# Reading a Lysine-Rich Helix: One Binder, One Swap at a Time

Picture a lysine partway along a helix, with more lysines before and after it on the same exposed face. That is the feature to keep in mind today, because a binder landing here has to answer a good deal of positive charge. The helix belongs to our target, an acetyltransferase (GNAT) domain-containing protein from Butyrivibrio. Everything I show you, structures and outcomes alike, is computed by a prediction model; none of it has been tested at the bench.

Target sequence: MELTIRKGYASDWDDAMELAWRTFEMFNAADYSSEGEENFRKFLFGPELYQQYAIGNYELITAFDQSSMVGMLLLRENRHISLLFVDGDLHGKGIGHKLIECASKYVRKKGRRFKMSVNASRFAVPFYKHEGFKEAKIEQFEDGIRYLPMELKL

Starting binder, a 70-residue minibinder: MSLTDEELLRRATRFVRDIIRAHANNPNFEVVDVEIVFEDDDGGVRSATVFLFFELDGRLIIESRTIRRR

In silico complex, binder last:
Amino acid sequence: MELTIRKGYASDWDDAMELAWRTFEMFNAADYSSEGEENFRKFLFGPELYQQYAIGNYELITAFDQSSMVGMLLLRENRHISLLFVDGDLHGKGIGHKLIECASKYVRKKGRRFKMSVNASRFAVPFYKHEGFKEAKIEQFEDGIRYLPMELKL
Amino acid sequence: MSLTDEELLRRATRFVRDIIRAHANNPNFEVVDVEIVFEDDDGGVRSATVFLFFELDGRLIIESRTIRRR
């Protein structure tokens, strides 16, 4: 597989959100209530997130196997990973690593940032630790969502 | 540089060239930087990852490809 990663265009947005949703349902939904699932779906497909992307507050980075999108990363304010999803059939092939690598280089080139952050689910903590992220705070619980704030020094 | 790395470099160069050619008629296209990283992937297969940074219509864009030994 020759993986291509590029900045996503507005025309990639729907495909990226659909990938995120399918992947969430496959691996995360069993741990969430029906309300939690619906809230995440509204976040992905509601107008507010796209509006913030359209005015430049988010950057979309997309991964492709040829013409098929296989991963996505949504970066907020050139600093914070808001979303990172990889097609479930392709886990363990280093796509997540390559998305983070690409995001890191972009962040440094665009704004001379020295850190990236993420609010990691318990499921994702081992992945982010393997990628070099370190705990920034203790585990948080906000609005029914449990997460561990983590940071990667660039 | 090994013969494998030379082949990967040639393929990485072709990736960059193809992108430049795709924008040949756009006066607002400008290459900013190219970075190439050679590594063995999780299966021990040699690969090169090329990162192309360019401006298009005043926006910084990154495109990257990981090219594996055949």

Our central lysine is the target's Lys105. Lys98, Lys109 and Lys110 share its helix, along with Glu101, Cys102 and Tyr106. Beside the helix runs a target strand, Thr4 to Lys7, led in by the loop Met1 to Leu3.

The binder meets the helix with acids on its first strand (Asp33, Glu35, Glu39) and with Thr49, Phe51 and Phe53 on its second. Its third strand, from Leu60 to Ile67, pairs with the target's strand backbone to backbone, while Leu60 and Ile62 also reach the helix. Each variant changes two residues of the working design, which for now is this starting binder.

## 1. Leu3 and Ser64

Taken as a pair, proline in place of Leu3 and alanine in place of Ser64 appear to strongly disfavor binding, by prediction. Leu3 sits in the binder's leading loop and has no steady contact with the target. Ser64, on the third strand, pairs through its backbone with the target's Ile5. With both swaps in, the model no longer places the binder with any confidence. The old contacts don't explain so large a drop, since alanine still has a backbone to pair with. The working design stays as it was.

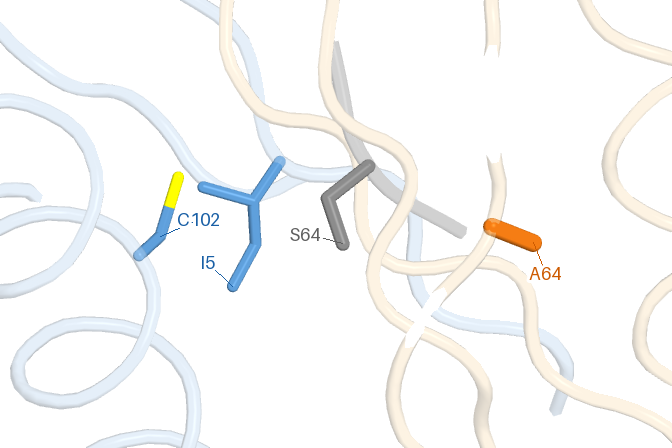
Alanine in place of Ser64, laid onto the earlier design's pose, near the target's Ile5 and Cys102; the old side chain is gray, the new one orange and the target's residues blue. Dashes in these pictures mark polar contacts in a single prediction; the text goes by what most predictions agree on, which may be fewer bonds.

## 2. Asp18 and Arg65

Predicted affinity annotation (alanine in place of Asp18, threonine in place of Arg65): a steep decline from the working design. Asp18 is on the first helix, without a steady target contact. Arg65, on the third strand, hydrogen-bonds to the target's Thr4. No trustworthy placement survives the two swaps. Threonine is much shorter than arginine and carries no charge, so a lost reach toward Thr4 may be part of the trouble. Neither swap is kept.

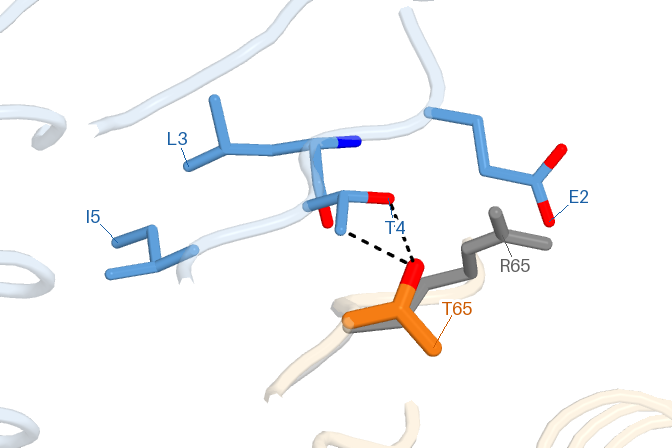
Threonine in place of Arg65, with the target's Glu2, Leu3, Thr4 and Ile5.

## 3. Phe53 and Ser64

Checked in silico, lysine in place of Phe53 with aspartate in place of Ser64 looks like a severe binder downgrade. Phe53, on the second strand, lies against the target's Lys105 and Lys109; Ser64 holds its backbone pairing with Ile5. The variant's pose is too uncertain to read new contacts from. A likely factor is charge: lysine at 53 would bring a positive group toward two target lysines. The working design carries on unchanged.

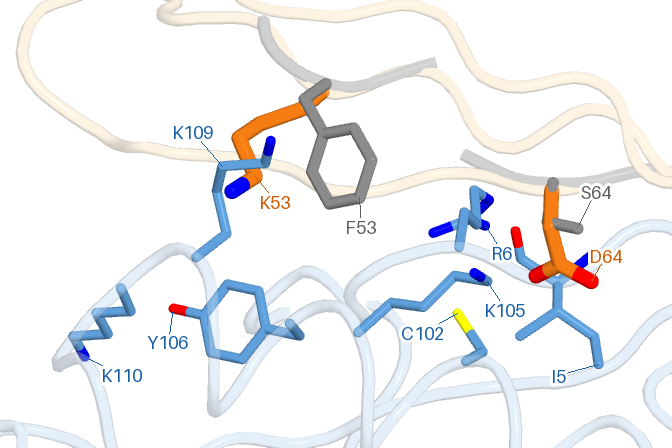
Lysine in place of Phe53 and aspartate in place of Ser64, laid onto the earlier design's pose, with the target's Ile5, Arg6, Cys102, Lys105, Tyr106, Lys109 and Lys110.

## 4. Arg11 and Glu35

Here is the call for tryptophan in place of Arg11 and aspartate in place of Glu35: predicted binding is far down. Arg11, on the first helix, forms a salt bridge with the target's Glu2. Glu35, on the first strand, does the same with Lys105 and Lys109. Aspartate keeps the negative charge on a shorter side chain, whereas tryptophan gives up arginine's positive charge altogether. That loss opposite Glu2 may matter, but the two swaps arrive together and the model finds no dependable pose. We go back to the working design.

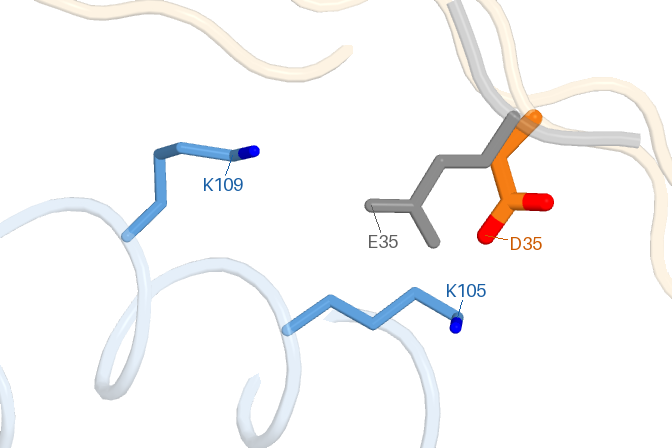
Aspartate in place of Glu35, laid onto the earlier design's pose, near the target's Lys105 and Lys109.

## 5. Thr49 and Ser64

Taken together, glutamine in place of Thr49 and leucine in place of Ser64 appear to strongly disfavor binding in the model. Thr49, on the second strand, hydrogen-bonds to the target's Lys98, and Ser64 pairs with Ile5 through its backbone. Once again the predicted placement falls apart. Both newcomers are larger than what they replace, so crowding is a fair suspicion, though we can't say at which position. Thr49 and Ser64 stay.

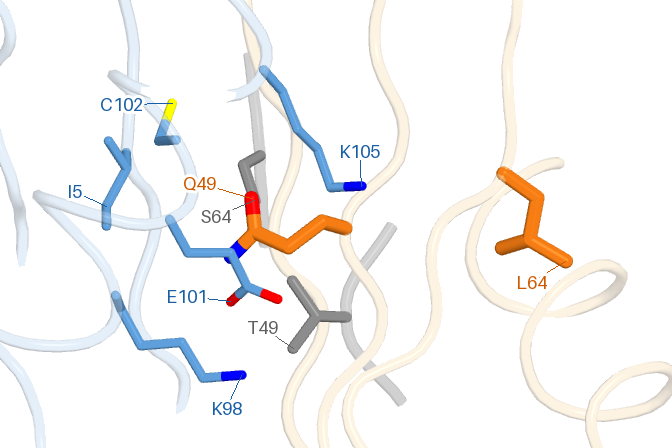
Leucine in place of Ser64 and glutamine in place of Thr49, laid onto the earlier design's pose, with the target's Ile5, Lys98, Glu101, Cys102 and Lys105.

## 6. Glu35 and Glu63

Predicted affinity annotation (methionine in place of Glu35, serine in place of Glu63): a large decline from the working design. Glu35 bridges to the target's Lys105 and Lys109, while Glu63, on the third strand, rests against Arg6. Both swaps remove a negative charge that faces positive target residues, which probably hurts. The model offers no reliable pose to show what replaces those contacts. Both glutamates remain.

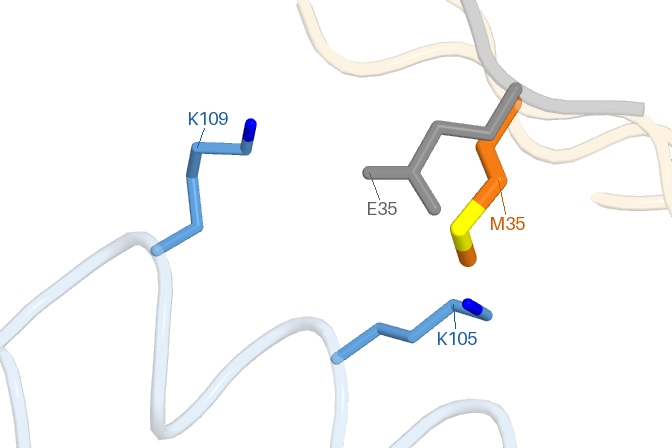
Methionine in place of Glu35, laid onto the earlier design's pose, near the target's Lys105 and Lys109.

## 7. Asp33 and Glu39

Checked in silico, asparagine in place of Asp33 with leucine in place of Glu39 looks like a binder downgrade, a plain one. These residues sit toward opposite ends of the first strand. Asp33 forms a salt bridge with the target's Lys109, and Glu39 forms one with Lys98, although Glu39 also has the like-charged Glu101 close by. Both swaps are neutral, so the likely cost is lost attraction to the lysines. The new pose is not clear enough to confirm it, and the working design holds.

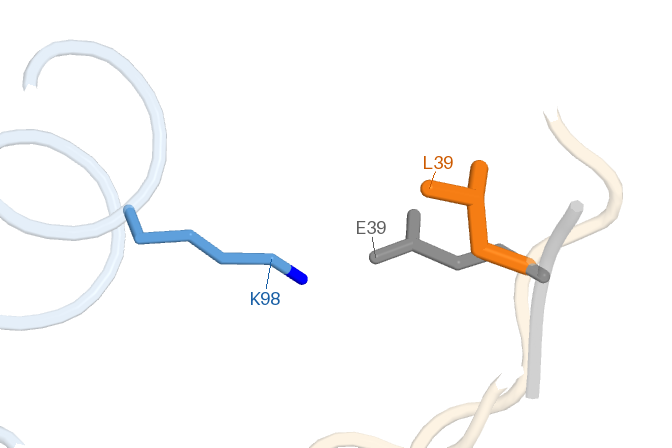
Leucine in place of Glu39, laid onto the earlier design's pose, near the target's Lys98.

## 8. Phe51 and Arg59

Here is the call for leucine in place of Phe51 and tyrosine in place of Arg59: predicted binding is far down. Phe51, on the second strand, lies against the target's Glu101 and Lys105. Arg59, at the third strand, makes only slight contact with Lys7. Leucine is still greasy, but it is smaller and has no aromatic ring, which may leave the helix less well covered. The model can't settle the complex, and both old residues stay.

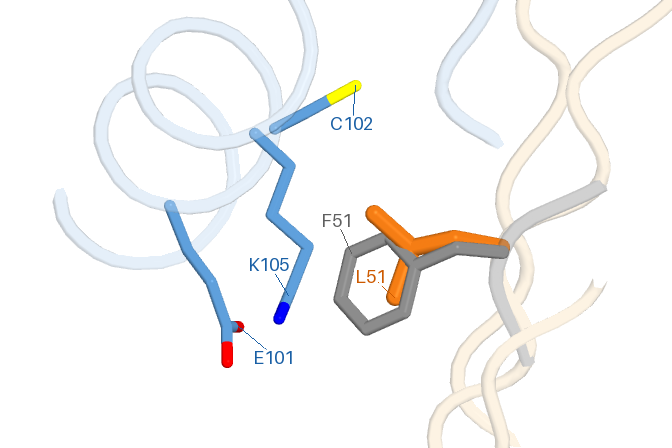
Leucine in place of Phe51, laid onto the earlier design's pose, with the target's Glu101, Cys102 and Lys105.

## 9. Phe51 and Ile61

Taken as a pair, methionine in place of Phe51 and arginine in place of Ile61 appear to strongly disfavor binding, again by prediction. Phe51 covers Glu101 and Lys105 on the target's helix; Ile61, on the third strand, sits against the target's Lys7. Arginine there would set positive against positive, a plausible source of harm. Methionine also gives up the ring at 51, so the blame can't be divided. With no firm pose to study, we keep the working design.

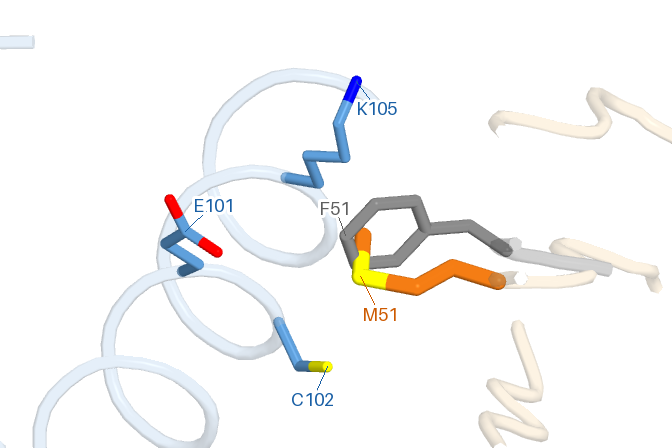
Methionine in place of Phe51, with the target's Glu101, Cys102 and Lys105.

## 10. Glu35 and Phe53

Predicted affinity annotation (arginine in place of Glu35, methionine in place of Phe53): a steep decline from the working design. These neighbors on adjoining strands both address the target's Lys105 and Lys109, Glu35 by salt bridge and Phe53 by packing. Arginine reverses the charge facing those lysines, so repulsion is the natural suspect. Methionine removes an aromatic ring at the same time, and the model loses its grip on the binding mode. Neither swap goes forward.

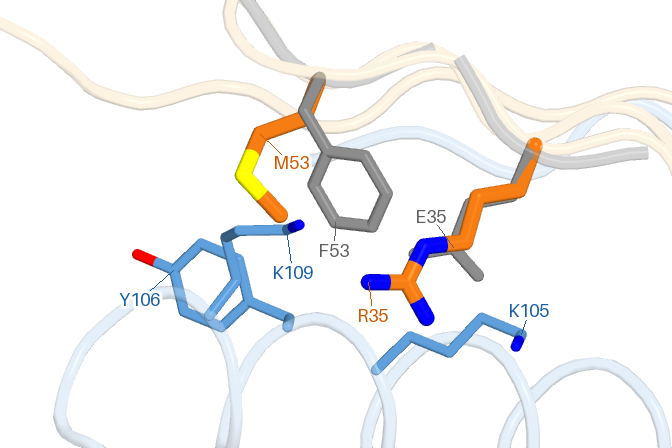
Arginine in place of Glu35 and methionine in place of Phe53, laid onto the earlier design's pose, with the target's Lys105, Tyr106 and Lys109.

## 11. Glu35 and Ser64

Checked in silico, lysine in place of Glu35 with asparagine in place of Ser64 looks like a severe binder downgrade. Glu35's salt bridges to the target's Lys105 and Lys109 can't be made by another lysine, and like charges would now face each other. That is the likelier problem, though asparagine is also bulkier than the serine beside Ile5. No pose emerges that we could trust. The working design is still the starting binder.

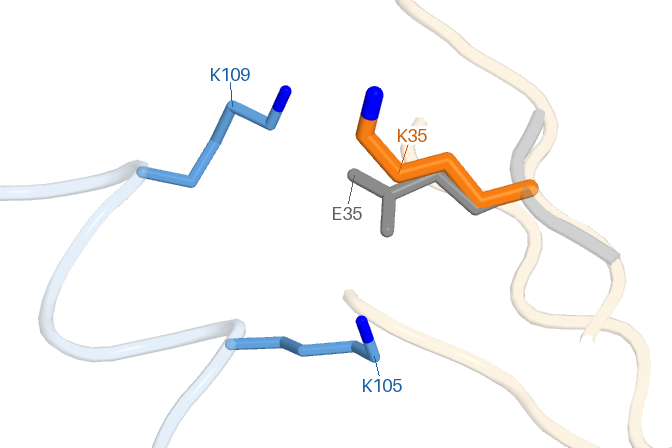
Lysine in place of Glu35, laid onto the earlier design's pose, near the target's Lys105 and Lys109.

## 12. Asp40 and Arg68

Here is the call for glutamate in place of Asp40 and serine in place of Arg68: predicted binding is up. Residue 40, on the first strand, has no steady target contact before or after. Arg68, in the loop after the third strand, only grazes the target's Met1 and Glu2; Ser68 pairs backbone to backbone with Met1. Elsewhere, Phe51 now also touches Cys102, the Ser64 side chain hydrogen-bonds to Ile5's backbone, and Arg65 forms a salt bridge with Glu2. The extra pairing at Met1 may help, but the swaps aren't separated. Both are carried forward into a new working design.

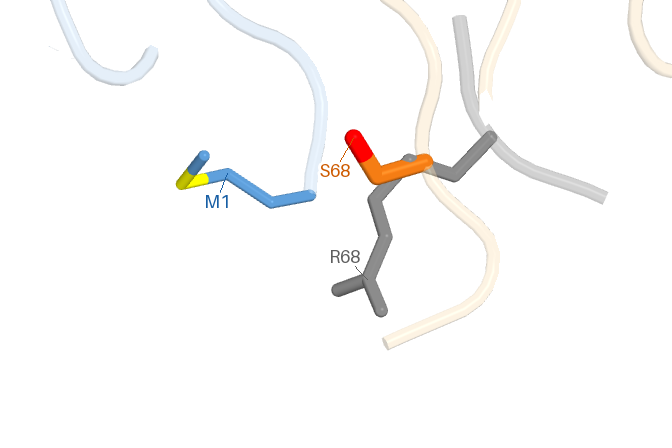
Serine in place of Arg68, near the target's Met1.

## 13. Ser64 and Ile67

Taken together, valine in place of Ser64 and tyrosine in place of Ile67 appear to strongly disfavor binding in the model. Ser64 now meets Ile5 through both its backbone and its side chain, and Ile67, late in the third strand, lies against the target's Glu2. Both replacements are bulkier, so poor fit is possible at either place. The predicted complex is too unsettled to say which. We return to the design with Glu40 and Ser68.

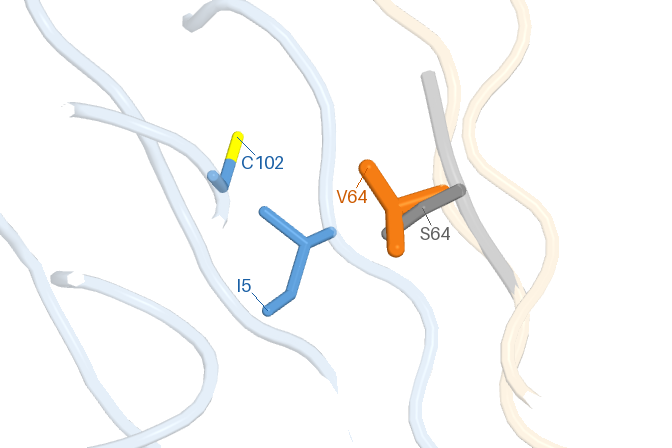
Valine in place of Ser64, near the target's Ile5 and Cys102.

## 14. Ile67 and Ser68

Predicted affinity annotation (histidine in place of Ile67, alanine in place of Ser68): a clear decline from the working design. This time the pose is readable. His67 still lies against the target's Glu2 and adds a hydrogen bond to it, while Ala68 loses the backbone pairing with Met1 and merely brushes past it. Arg65 shifts as well, leaving Thr4 to pack against Glu2. The lost pairing may outweigh the histidine's gain, though the swaps can't be told apart. Ile67 and Ser68 stay.

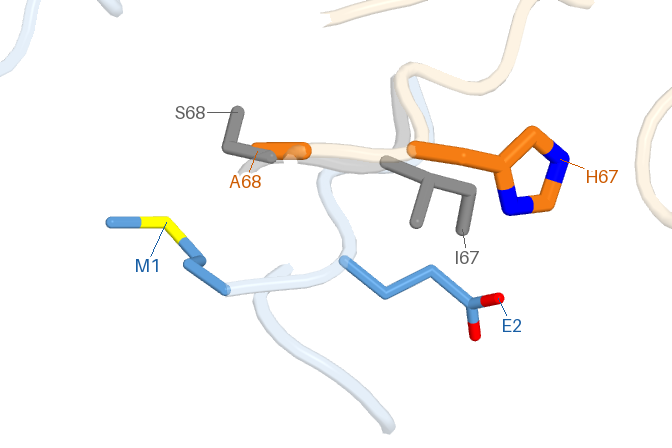
Histidine in place of Ile67 and alanine in place of Ser68, with the target's Met1 and Glu2.

## 15. Glu35 and Glu39

Checked in silico, lysine in place of both Glu35 and Glu39 looks like a severe binder downgrade. On the first strand, Glu35 bridges to the target's Lys105 and Lys109, and Glu39 to Lys98. Two acids become two bases facing a basic helix, so repulsion is the ready inference. Lysine at 39 could in principle suit nearby Glu101, but no sound pose appears in which to see that. The glutamates remain in the working design.

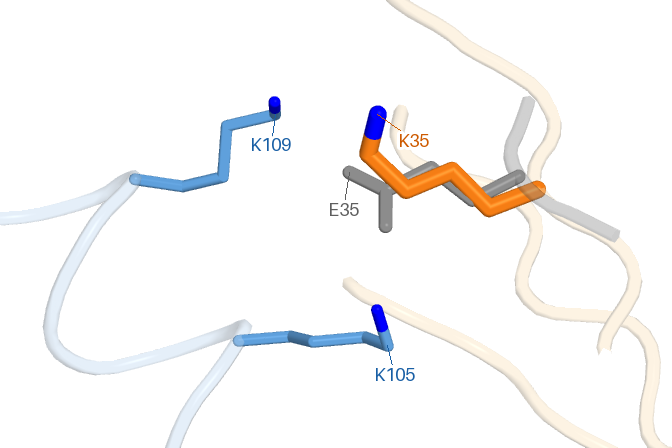
Lysine in place of Glu35, laid onto the earlier design's pose, near the target's Lys105 and Lys109.

## 16. Glu35 and Ile62

Here is the call for aspartate in place of Glu35 and valine in place of Ile62: predicted binding is flat. Asp35 keeps the salt bridge with the target's Lys105 but gives up the one with Lys109. Val62, on the third strand, keeps the backbone pairing with Lys7 and the packing on Cys102 and Tyr106, and now touches Lys7 too. Leu60 adds a backbone hydrogen bond to Lys7. Both swaps preserve the character of the side chain, charge at 35 and grease at 62, which probably explains the small effect. With no gain to show, they are left out.

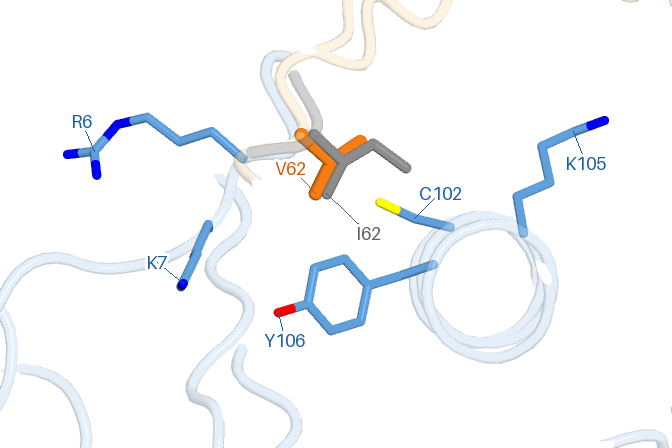
Valine in place of Ile62, with the target's Arg6, Lys7, Cys102, Lys105 and Tyr106.

## 17. Phe53 and Ile62

Taken as a pair, lysine in place of Phe53 and tryptophan in place of Ile62 appear to strongly disfavor binding, by prediction. Phe53 lies on the target's Lys105 and Lys109; Ile62 pairs with Lys7 and packs on Cys102 and Tyr106. Lysine at 53 again points positive charge at lysines, and tryptophan is far larger than isoleucine. Either could be responsible, and no reliable pose is left to decide it. The working design is unchanged.

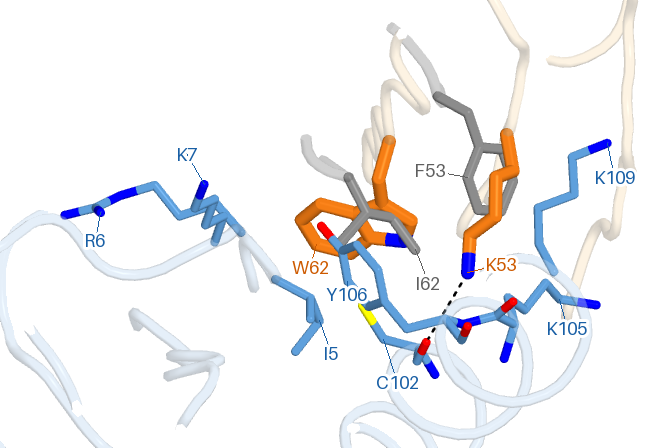
Tryptophan in place of Ile62 and lysine in place of Phe53, with the target's Ile5, Arg6, Lys7, Cys102, Lys105, Tyr106 and Lys109.

## 18. Ile61 and Thr66

Predicted affinity annotation (glutamate in place of Ile61, valine in place of Thr66): an improvement over the working design. Glu61 still packs on the target's Lys7, now with an opposite charge. Val66, further along the third strand, keeps its backbone pairing with Leu3 and adds packing on Leu3 and Lys98. Leu60 also gains a backbone hydrogen bond to Lys7. There are losses: the Ser64 side chain lets go of Ile5's backbone, and Arg65 gives up its salt bridge with Glu2 and its packing on Thr4. The new charge match and greasy contact may more than compensate. Both swaps are carried forward.

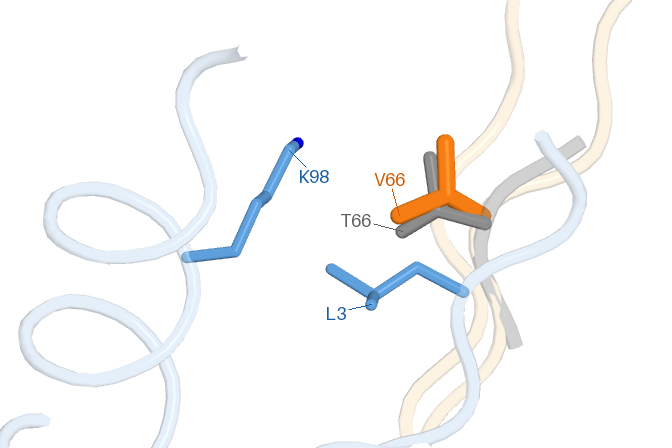
Valine in place of Thr66, with the target's Leu3 and Lys98.

## 19. Asp42 and Ser64

Checked in silico, proline in place of Asp42 with alanine in place of Ser64 looks like a binder upgrade. Residue 42 sits in a loop and has no steady target contact either way. Ala64 keeps the backbone pairing with Ile5, and the serine's side-chain bond was already gone from the working design, so little is given up there. The contacts don't explain the gain itself. Both swaps are kept.

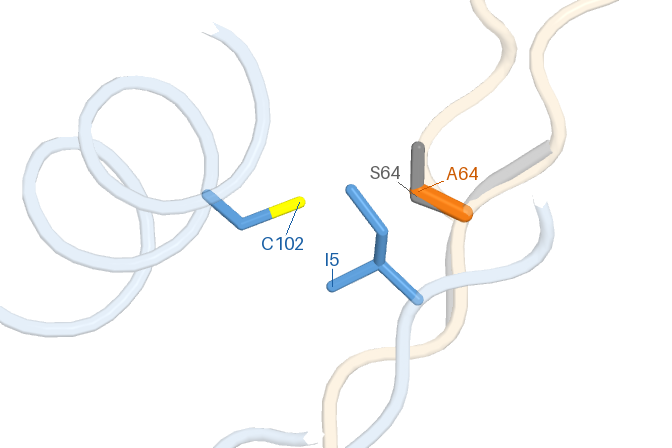
Alanine in place of Ser64, near the target's Ile5 and Cys102.

## The design we end with

This last variant is the overall best, and it is predicted to be far better than the starting binder. It carries Glu40, Pro42, Glu61, Ala64, Val66 and Ser68.

Final binder: MSLTDEELLRRATRFVRDIIRAHANNPNFEVVDVEIVFEEDPGGVRSATVFLFFELDGRLEIEARVISRR

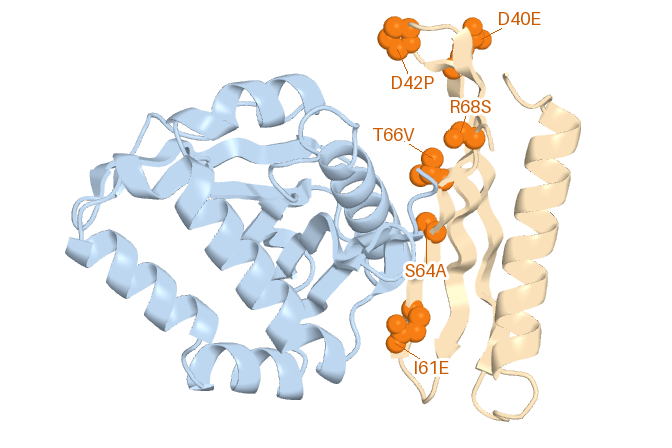
The whole final complex, with the target in pale blue, the binder in pale orange and the side chains that differ from the start as orange spheres.

## What this target wants from a binder

The predictions favor acids against the lysine-rich helix. Binder positions 33, 35 and 39 face Lys109, Lys105 and Lys98, and every variant that neutralizes or reverses charge there is predicted to do worse, always with a second swap present. At 35, aspartate looks tolerable: it accompanies both a flat result and a poor one, the latter alongside the loss of Arg11.

Between those acids, keep aromatic residues at 51 and 53. Leucine or methionine at 51, and lysine or methionine at 53, all come with large predicted losses, though never alone. At 62, a mid-sized greasy residue seems right: valine holds level, while tryptophan is untested apart from a harmful-looking partner.

Along the third strand, the backbone pairing with Ile5, Lys7 and Leu3 is worth protecting. Position 64 seems to want something small. Alanine appears in the final design, though it also appears in a poor variant with proline at 3; aspartate, asparagine, leucine and valine all sit in poor ones. Position 61 faces Lys7, where glutamate looks promising and arginine looks risky. Valine at 66 adds greasy contact with Leu3 and Lys98, and serine at 68 pairs with Met1.

Above all, avoid placing positive charge against the lysines, and be wary of bulk where the strands meet. Because the swaps come in pairs, treat these as leanings to test one at a time.